The target was an ectoine hydroxylase-related dioxygenase from Bacteroidota, a member of the phytanoyl-CoA dioxygenase family. The site was a largely hydrophobic surface of β-strands, bordered by loops and by both ends of the chain.

Target sequence: MVKEIFGEKYFVVKSIYFDKPETSNWYVAYHQDLTISVDKKLDVPDFGPWTTKQNQFAVQPPLPILENIYTIRIHLDDTDENNGALKVVPKSHSKGIYRPETIDWKVETEEICNVEKGGIMIMKPLTLHGSNRTTNGKKRRVIHIEFSDMELPEVLQWSERMY

The binder was a 123-residue nanobody with this starting sequence: EVQLVESGGGLVQPGRSLTLSCAASGFTVSRSLMGWYRQAPGKQRELVAAIVKSFTFYADSVKGRFTISRDNAKNSIYLQMNSLRPEDTALYYCAKYVVDKDALRVVSDDAYWGQGTQVTVSS

Predicted structure:
């Protein structure tokens, strides 16, 4: 039986269009996505640290909030190891805050997430992930959508919420 | 058993409209990531529109002309196609992605596809 993650309680909390041009070649070291986007900066217990960029407010929430986010990525171009496909440490999302410098490669493995045009990748923010530099000059356009089923403390709202 | 049955295709003149339907069985559409794809002769299959919860996505080539929608009571998704152009000529497929939270990677070859419905736009 295929499990569905989009039950009645899940809603969209973030949507981003990544349009990395042919000339972009950014390397991204292994990391976890530890922040959420919220409507304002407030001193809320167990929330922090805060980051503000371009009138956007990001904060590290308590771990249970991060554990209940799912990310859907829709690939608009073929993605492989030569044009910035994600590399991941499988199952790392279940290990809490996982510092990349502590990875034991005798236990952990790395997978390259090749995704054909029109394909979809699912991951969680706590999945250790990164990407290698692009080597083939191809476009990489990706739609990135995050879902949660959790309410924030009453004084905060997700910056983007769609039922 | 998962099944997807597309309908509503046909031959139409440029500028006209068509509505495609995809009747689903074996799963609940409202809890699924669904999409419309199209494939023109000699070309790769391309994503046209997608829907999950309240989020909708449209390819640039159809944005503003096509609308994806869902009817939970009929367990169906639709594609309203307005202002059709000859370049919209293709076989249109409904797709359901396999989304499993315990398997945190899903690729396009794990999707269920319908048989497709032909849309031909010509004068």
């Amino acid at each position: 039986m295929v499990k569905e993650i989009f039950g009645e309680k899940y809603f969209v909390v973030k949507s981003i269009y990544f349009d990395k041009p042919e000339t972009s070649n950014w390397y991204v070291a292994y990391h976890q996505d530890l922040t959420i986007s919220v409507d304002k900066k407030l001193d809320v217990p167990d929330f922090g640290p805060w980051t503000t960029k371009q009138n956007q407010f990001a904060v590290q929430p308590p771990l249970p909030i991060l554990e209940n986010i799912y990310t859907i990525r829709i690939h608009l171009d073929d993605t492989d190891e030569n044009n910035g496909a994600l590399k991941v440490v499988p199952k790392s999302h279940s290990k809490g805050i996982y510092r990349p410098e502590t990875i034991d490669w005798k236990v952990e493995t790395e997978e390259i997430c090749n995704v054909e045009k029109g394909g979809i990748m699912i991951m969680k923010p706590l999945t250790l992930h990164g990407s290698n530099r692009t080597t083939n000059g191809k476009k990489r356009r990706v739609i990135h959508i995050e879902f949660s089923d959790m309410e924030l403390p009453e004084v905060l709202q997700w910056s983007e919420r769609m039922y | 058993e998962v099944q997807l049955v597309e309908s509503g295709g046909g031959l139409v003149q440029p500028g006209r409209s068509l509505t495609l339907s995809c009747a689903a069985s074996g799963f609940t559409v409202s809890r699924s990531l669904m999409g419309w794809y199209r494939q023109a002769p000699g070309k790769q299959r391309e994503l046209v529109a997608a829907i999950v919860k309240s989020f909708t996505f449209y390819a640039d080539s159809v944005k503003g002309r096509f609308t994806i929608s869902r009817d939970n009571a009929k367990n169906s998704i639709y594609l309203q196609m307005n202002s059709l152009r000859p370049e919209d000529t293709a076989l249109y497929y409904c797709a359901k992605y396999v989304v499993d939270k315990d398997a945190l990677r899903v690729v396009s070859d794990d999707a269920y596809w319908g048989q497709g419905t032909q849309v031909t736009v010509s004068s």

All structures were predicted and all outcomes came from scoring the modelled interfaces, with nothing confirmed by experiment. Numbering ran sequentially along each chain and followed no antibody scheme. Each step was made on, and compared with, the best design so far, called the template.

Step 1 was K53Y in CDR2, where the lysine lay against target Phe6 and hydrogen-bonded to the backbone of target Gly7. The variant ranked worse. It could not be placed reliably on the target, so no new contacts could be read; a rigid ring may have suited this loop less than a flexible chain.

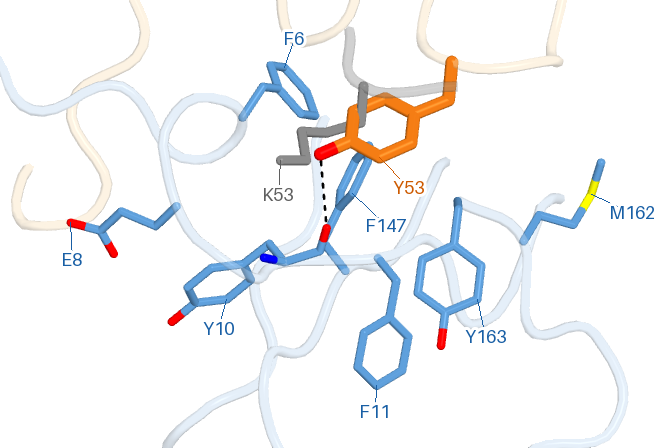
K53Y is shown with the old side chain in gray, the new one in orange and target residues, including Phe6, Tyr10 and Tyr163, in blue. Each close-up shows one of several predicted models, with close polar atoms joined by dashes; the description keeps to bonds found in a majority of the models.

Step 2, Y97T, replaced a CDR3 tyrosine that touched target Ile120 and hydrogen-bonded to the backbone of target Gly118. The substitution was predicted to weaken binding. Threonine kept the Ile120 contact but lost the hydrogen bond, probably for lack of reach. The salt bridge from binder Lys96 to target Glu4 also disappeared.

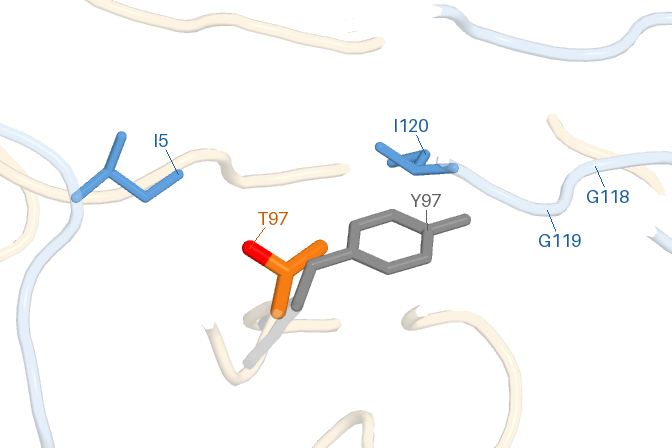
Y97T is shown beside target Ile5, Gly118, Gly119 and Ile120.

In step 3, D100K reversed the charge of a CDR3 aspartate that only grazed target Lys3. The ranking hardly moved, and the template was kept. The new lysine rested on target Val2, and the result suggested that charge mattered little here.

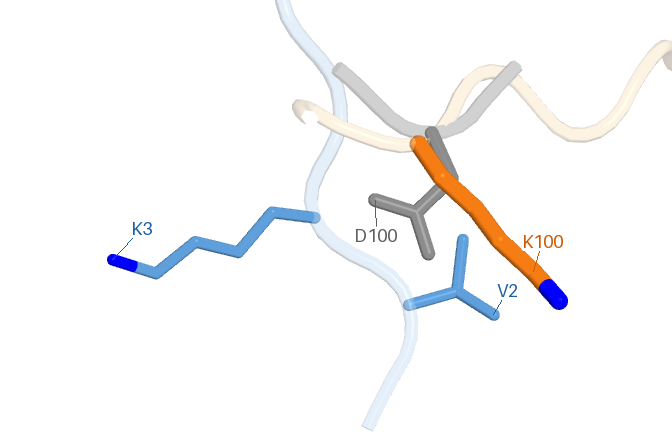
D100K is shown with target Val2 and Lys3.

Step 4 combined R31K in CDR1 with A111H in CDR3. The arginine had lain on target Phe6 and Gly7, while the alanine had no lasting target contact. The pair was superior by the score and became the template. Binder Lys31 kept only the Phe6 contact, and binder His111 hydrogen-bonded to the backbone of target Gly118. Binder Leu47 and Phe57 also picked up target Leu76 and Tyr17, respectively. The new hydrogen bond plausibly helped, but this step could not separate the two substitutions.

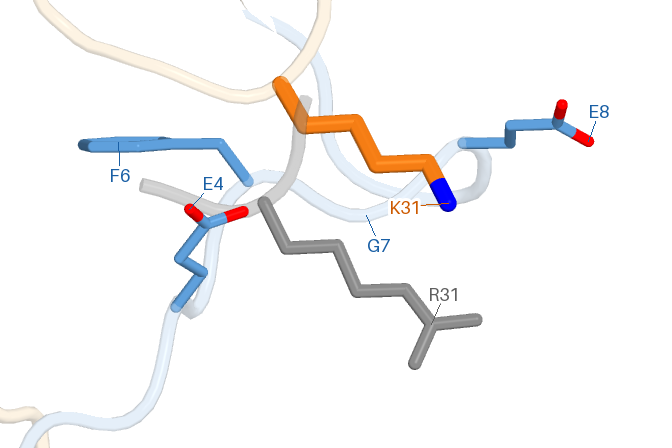
R31K is shown near target Glu4, Phe6, Gly7 and Glu8.

Step 5, F27W, enlarged a CDR1 ring that just brushed target Glu4. It was predicted to be neutral and was not retained. Tryptophan found no consistent partner on the target, so its extra surface apparently went unused.

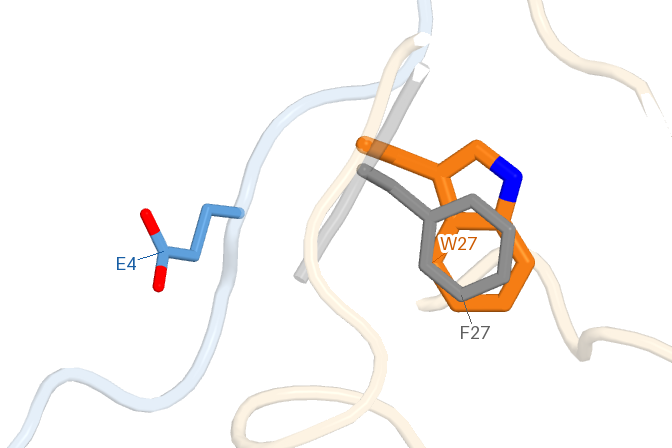
F27W is shown with target Glu4.

Step 6 made K31N, at the CDR1 lysine resting on target Phe6. This ranked better and was carried forward. Asparagine touched both Phe6 and Gly7 of the target, and binder Leu33 also reached Phe6. A compact, uncharged side chain may have fitted this loop more closely than lysine did.

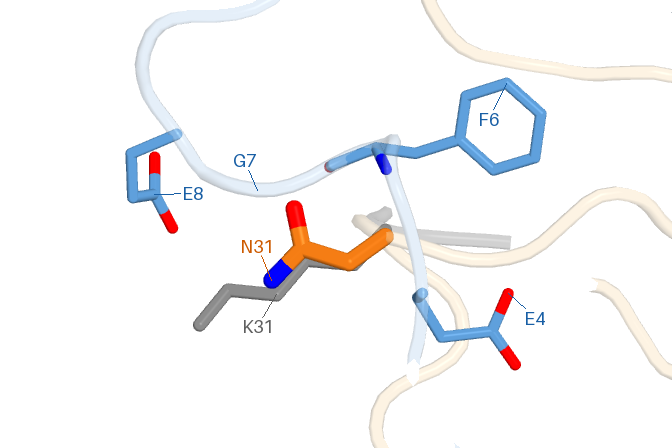
K31N is shown against target Glu4, Phe6, Gly7 and Glu8.

In step 7, K101I replaced a CDR3 lysine that lay along target Ile5 and Tyr70. The variant was level with the template, which stayed in place. Isoleucine held both contacts and added target Lys3, suggesting that either side chain could supply the hydrocarbon needed for this packing.

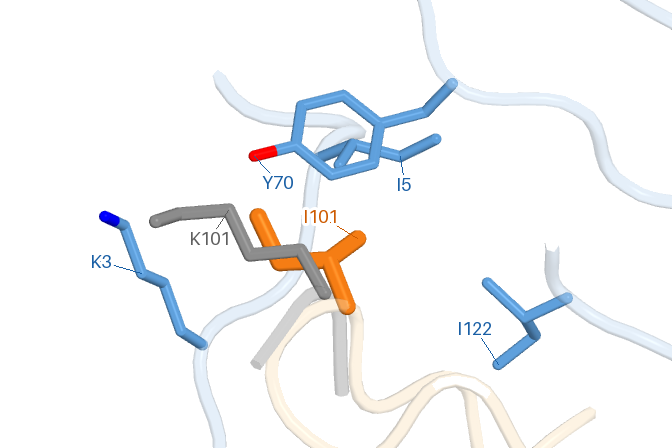
K101I is shown among target Lys3, Ile5, Tyr70 and Ile122.

Step 8 was K53G. In this template, the CDR2 lysine touched target Phe6 and hydrogen-bonded to the target backbone at Phe6 and Gly7. The substitution was predicted to be strongly deleterious. No dependable binding geometry emerged, but glycine could make none of the side-chain interactions and may also have loosened CDR2.

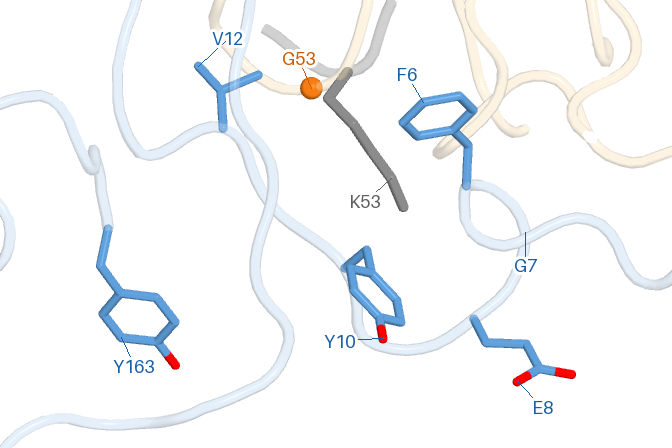
K53G is shown with target residues including Phe6, Gly7, Tyr10 and Tyr163.

Step 9 introduced V52Y, where the CDR2 valine sat against the rings of target Phe6 and Phe147. The result was inferior by the score. Tyrosine kept both partners, added target Val12 and hydrogen-bonded to the backbone of target Tyr10. However, binder Asn31 and Lys53 lost interactions with target Phe6, and binder Leu33 left target Ile74. The larger ring seemed to gain its contacts at its neighbours' expense.

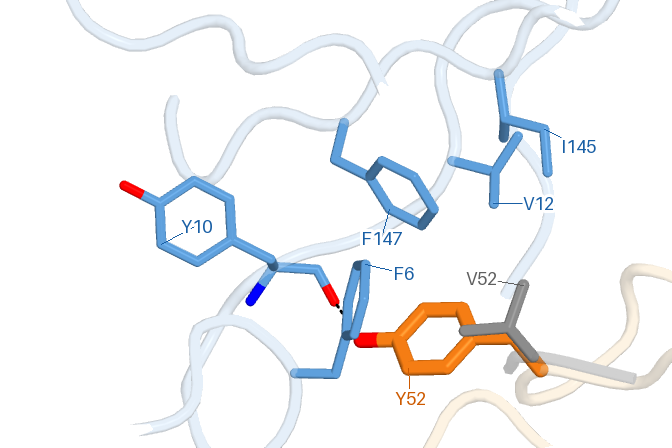
V52Y is shown among target Phe6, Tyr10, Val12, Ile145 and Phe147.

In step 10, L33N exchanged a CDR1 leucine in contact with target Phe6 and Ile74 for an amide of similar size. It ranked far worse. The modelled complex was too uncertain to assign contacts; a likely cause was the cost of burying a polar group against hydrophobic side chains that offered no hydrogen-bond partners.

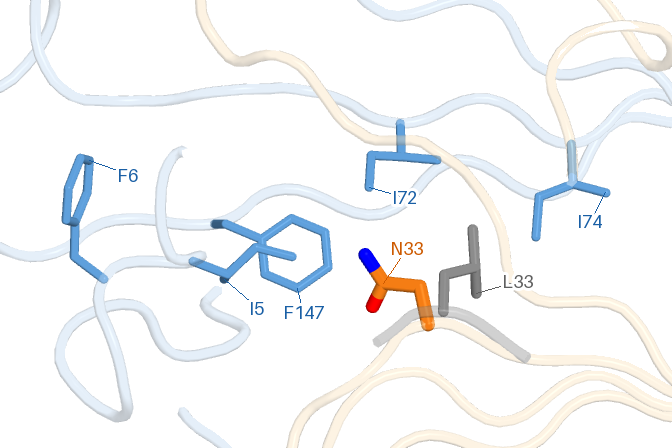
L33N is shown with target Ile5, Phe6, Ile72, Ile74 and Phe147.

Step 11 paired F55L in CDR2 with H111S in CDR3. The phenylalanine covered target Ser15, Ile143 and Ile145, and the histidine bonded to the backbone of target Gly118. Together, the substitutions were predicted to weaken binding. Leucine kept Ile145 but otherwise shifted to target Val12 and Met162. Serine made no stable contact, and binder Tyr97 took over the bond to Gly118. Either substitution, or both, could have caused the decline.

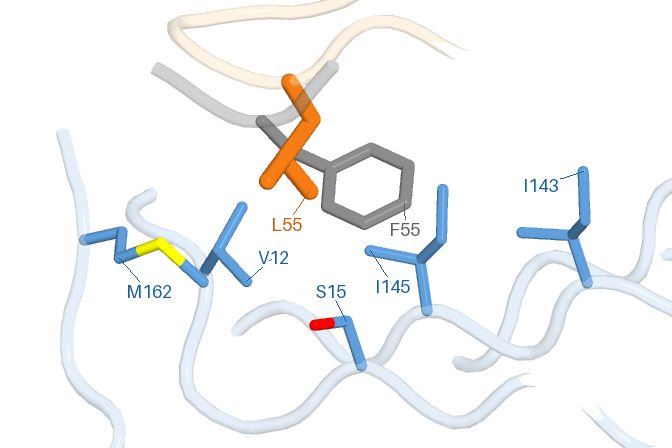
F55L is shown beside target Val12, Ser15, Ile143, Ile145 and Met162.

Step 12, S54V, altered the CDR2 residue at the target's C-terminus. Serine touched target Met162 and hydrogen-bonded to the backbone of target Tyr163 through both its main chain and its side chain. The variant was markedly inferior by the score. Valine scarcely reached Tyr163, and binder Val52 and Phe55 lost target Phe147 and Ile143, respectively. The small hydroxyl group had probably anchored the loop in a way that a branched, nonpolar side chain could not.

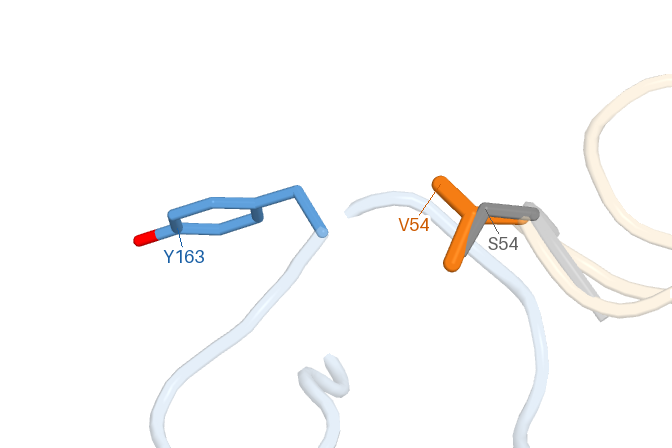
S54V is shown near target Tyr163, with the old binder superimposed on the new pose.

Step 13 made F57I, at a CDR2 ring spanning target Tyr17, Leu76 and Ile143. Binding was predicted to weaken greatly. Isoleucine kept Ile143 and met target Ile74 but gave up the other partners, and binder Leu47 also lost Leu76. A new salt bridge from binder Asp60 to target Arg141 did not compensate. The patch appeared to need the breadth of an aromatic ring as well as its hydrophobicity.

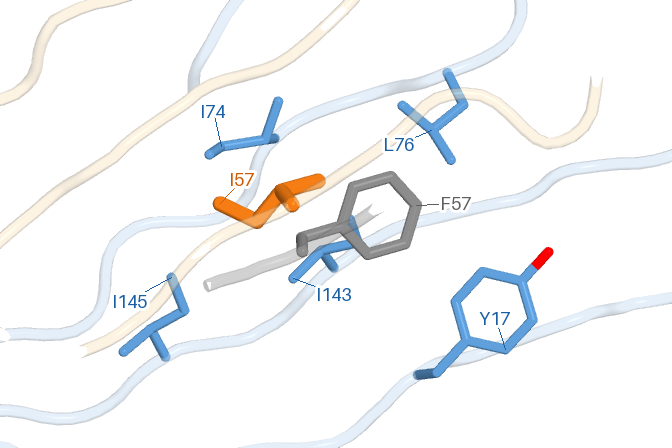
F57I is shown over target Tyr17, Ile74, Leu76, Ile143 and Ile145.

In step 14, H111T alone replaced the CDR3 histidine bonded to the backbone of target Gly118. This ranked worse. Like serine, threonine had no persistent target contact, and binder Tyr97 again supplied the hydrogen bond. With the position isolated, the result supported a contribution from histidine itself, probably through its longer reach.

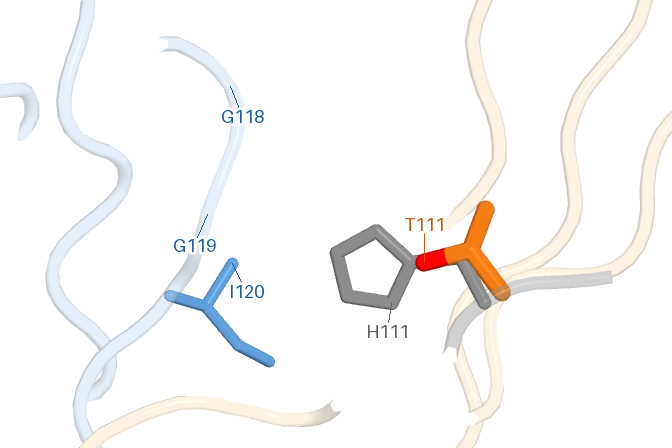
H111T is shown with target Gly118, Gly119 and Ile120.

Step 15, D109Y, replaced a CDR3 aspartate lying close to the like charge of target Glu116. The predicted effect was neutral, leaving the template unchanged. Tyrosine settled against Glu116, while binder Leu33 and Ser54 lost target Phe6 and Met162, respectively. Any relief of repulsion may have been small or offset by those losses.

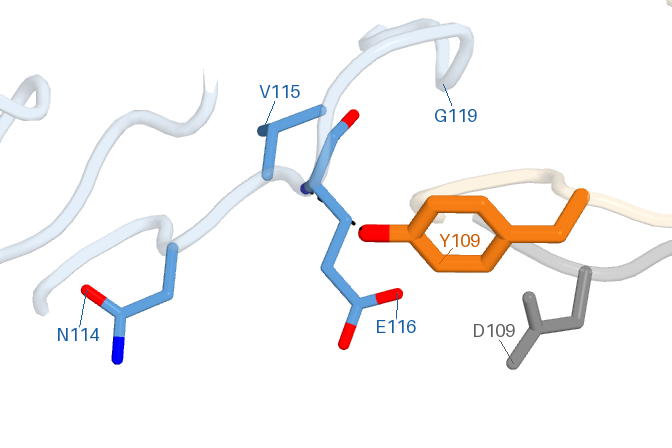
D109Y is shown near target Asn114, Val115, Glu116 and Gly119.

Step 16 was D100Y, at the CDR3 aspartate that made only glancing contact with target Lys3 and Ile122. It was predicted to be beneficial, and the variant became the template. Tyrosine lay against Lys3. Nearby, binder Val99 reached target Ile72, binder Lys101 hydrogen-bonded to target Tyr10, and binder Ala103 met target His93, although binder Asn31, Leu33 and Val52 all left target Phe6. Since lysine had been neutral here on an earlier template, the gain more likely came from ring packing and a resettled CDR3 than from removing the negative charge.

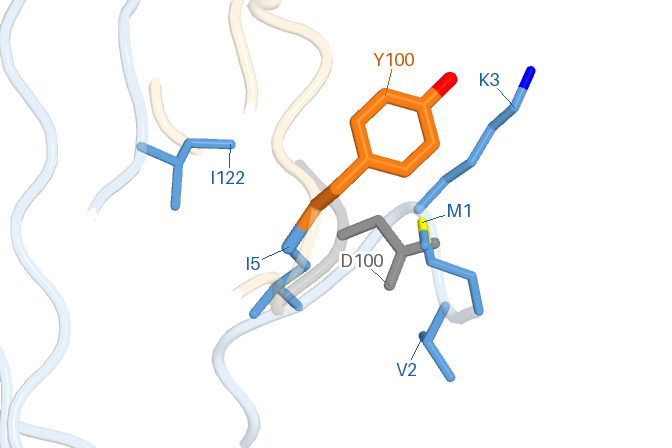
D100Y is shown with target Met1, Val2, Lys3, Ile5 and Ile122.

In step 17, K53E reversed the charge of the CDR2 lysine, which now touched target Tyr163 and hydrogen-bonded to the target backbone at Gly7 and Tyr10. The variant ranked about the same and was not adopted. Glutamate formed a salt bridge with target Lys3, contacted target Phe11 and Val12, and bonded to the backbone of Val12. Alongside the tyrosine and glycine results, this suggested that a long, flexible, polar side chain of either charge could find partners here.

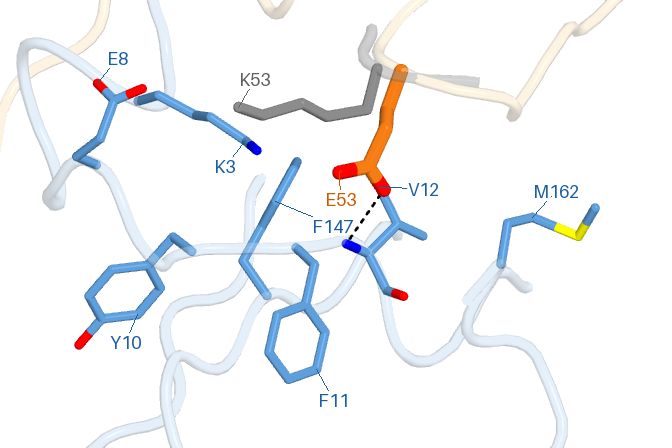
K53E is shown among target residues including Lys3, Tyr10, Phe11 and Val12.

The best design overall was the template from step 16, carrying R31N, D100Y and A111H relative to the start. It ranked far better than the starting design, and its interface was predicted with confidence.

Final sequence: EVQLVESGGGLVQPGRSLTLSCAASGFTVSNSLMGWYRQAPGKQRELVAAIVKSFTFYADSVKGRFTISRDNAKNSIYLQMNSLRPEDTALYYCAKYVVYKDALRVVSDDHYWGQGTQVTVSS

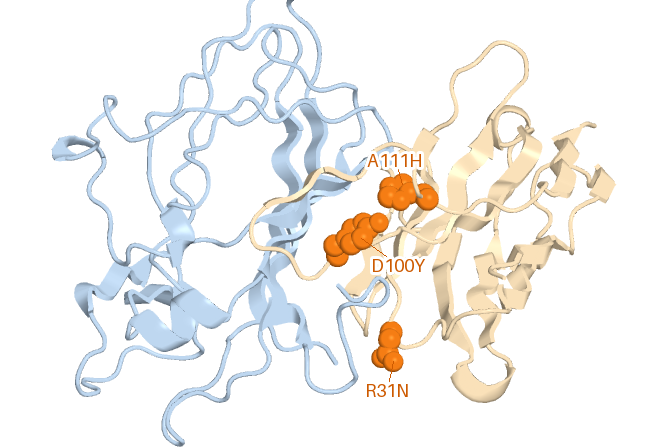
The whole final complex is shown with the target in pale blue, the binder in pale orange and the side chains that differ from the start as orange spheres.

Overall, the predictions favored a binder that covered the target's hydrophobic strands with well-fitted nonpolar side chains: leucine at binder position 33, a compact valine at 52 and an aromatic ring at 57. Binder Phe55 belonged to the same patch, although it was changed only as part of a pair. Around this core, they favored polar groups able to reach exposed target backbone, namely binder Ser54 at target Tyr163, binder His111 at target Gly118, and lysine or glutamate at binder position 53.

Along the target's N-terminal segment, the preferred binder residues were asparagine at 31 and tyrosine at 100, while tyrosine at 97 suited the surface around target Ile120. Binder Ala103, Arg105 and Val107 also paired backbone to backbone with target Lys124, Ile122 and Ile120, though no step tested them. The substitutions tried at binder positions 27, 101 and 109 made little difference. The predictions argued against a polar residue at 33, added bulk at 52, glycine or tyrosine at 53, a branched nonpolar residue at 54, loss of the ring at 57, and short side chains at 97 or 111.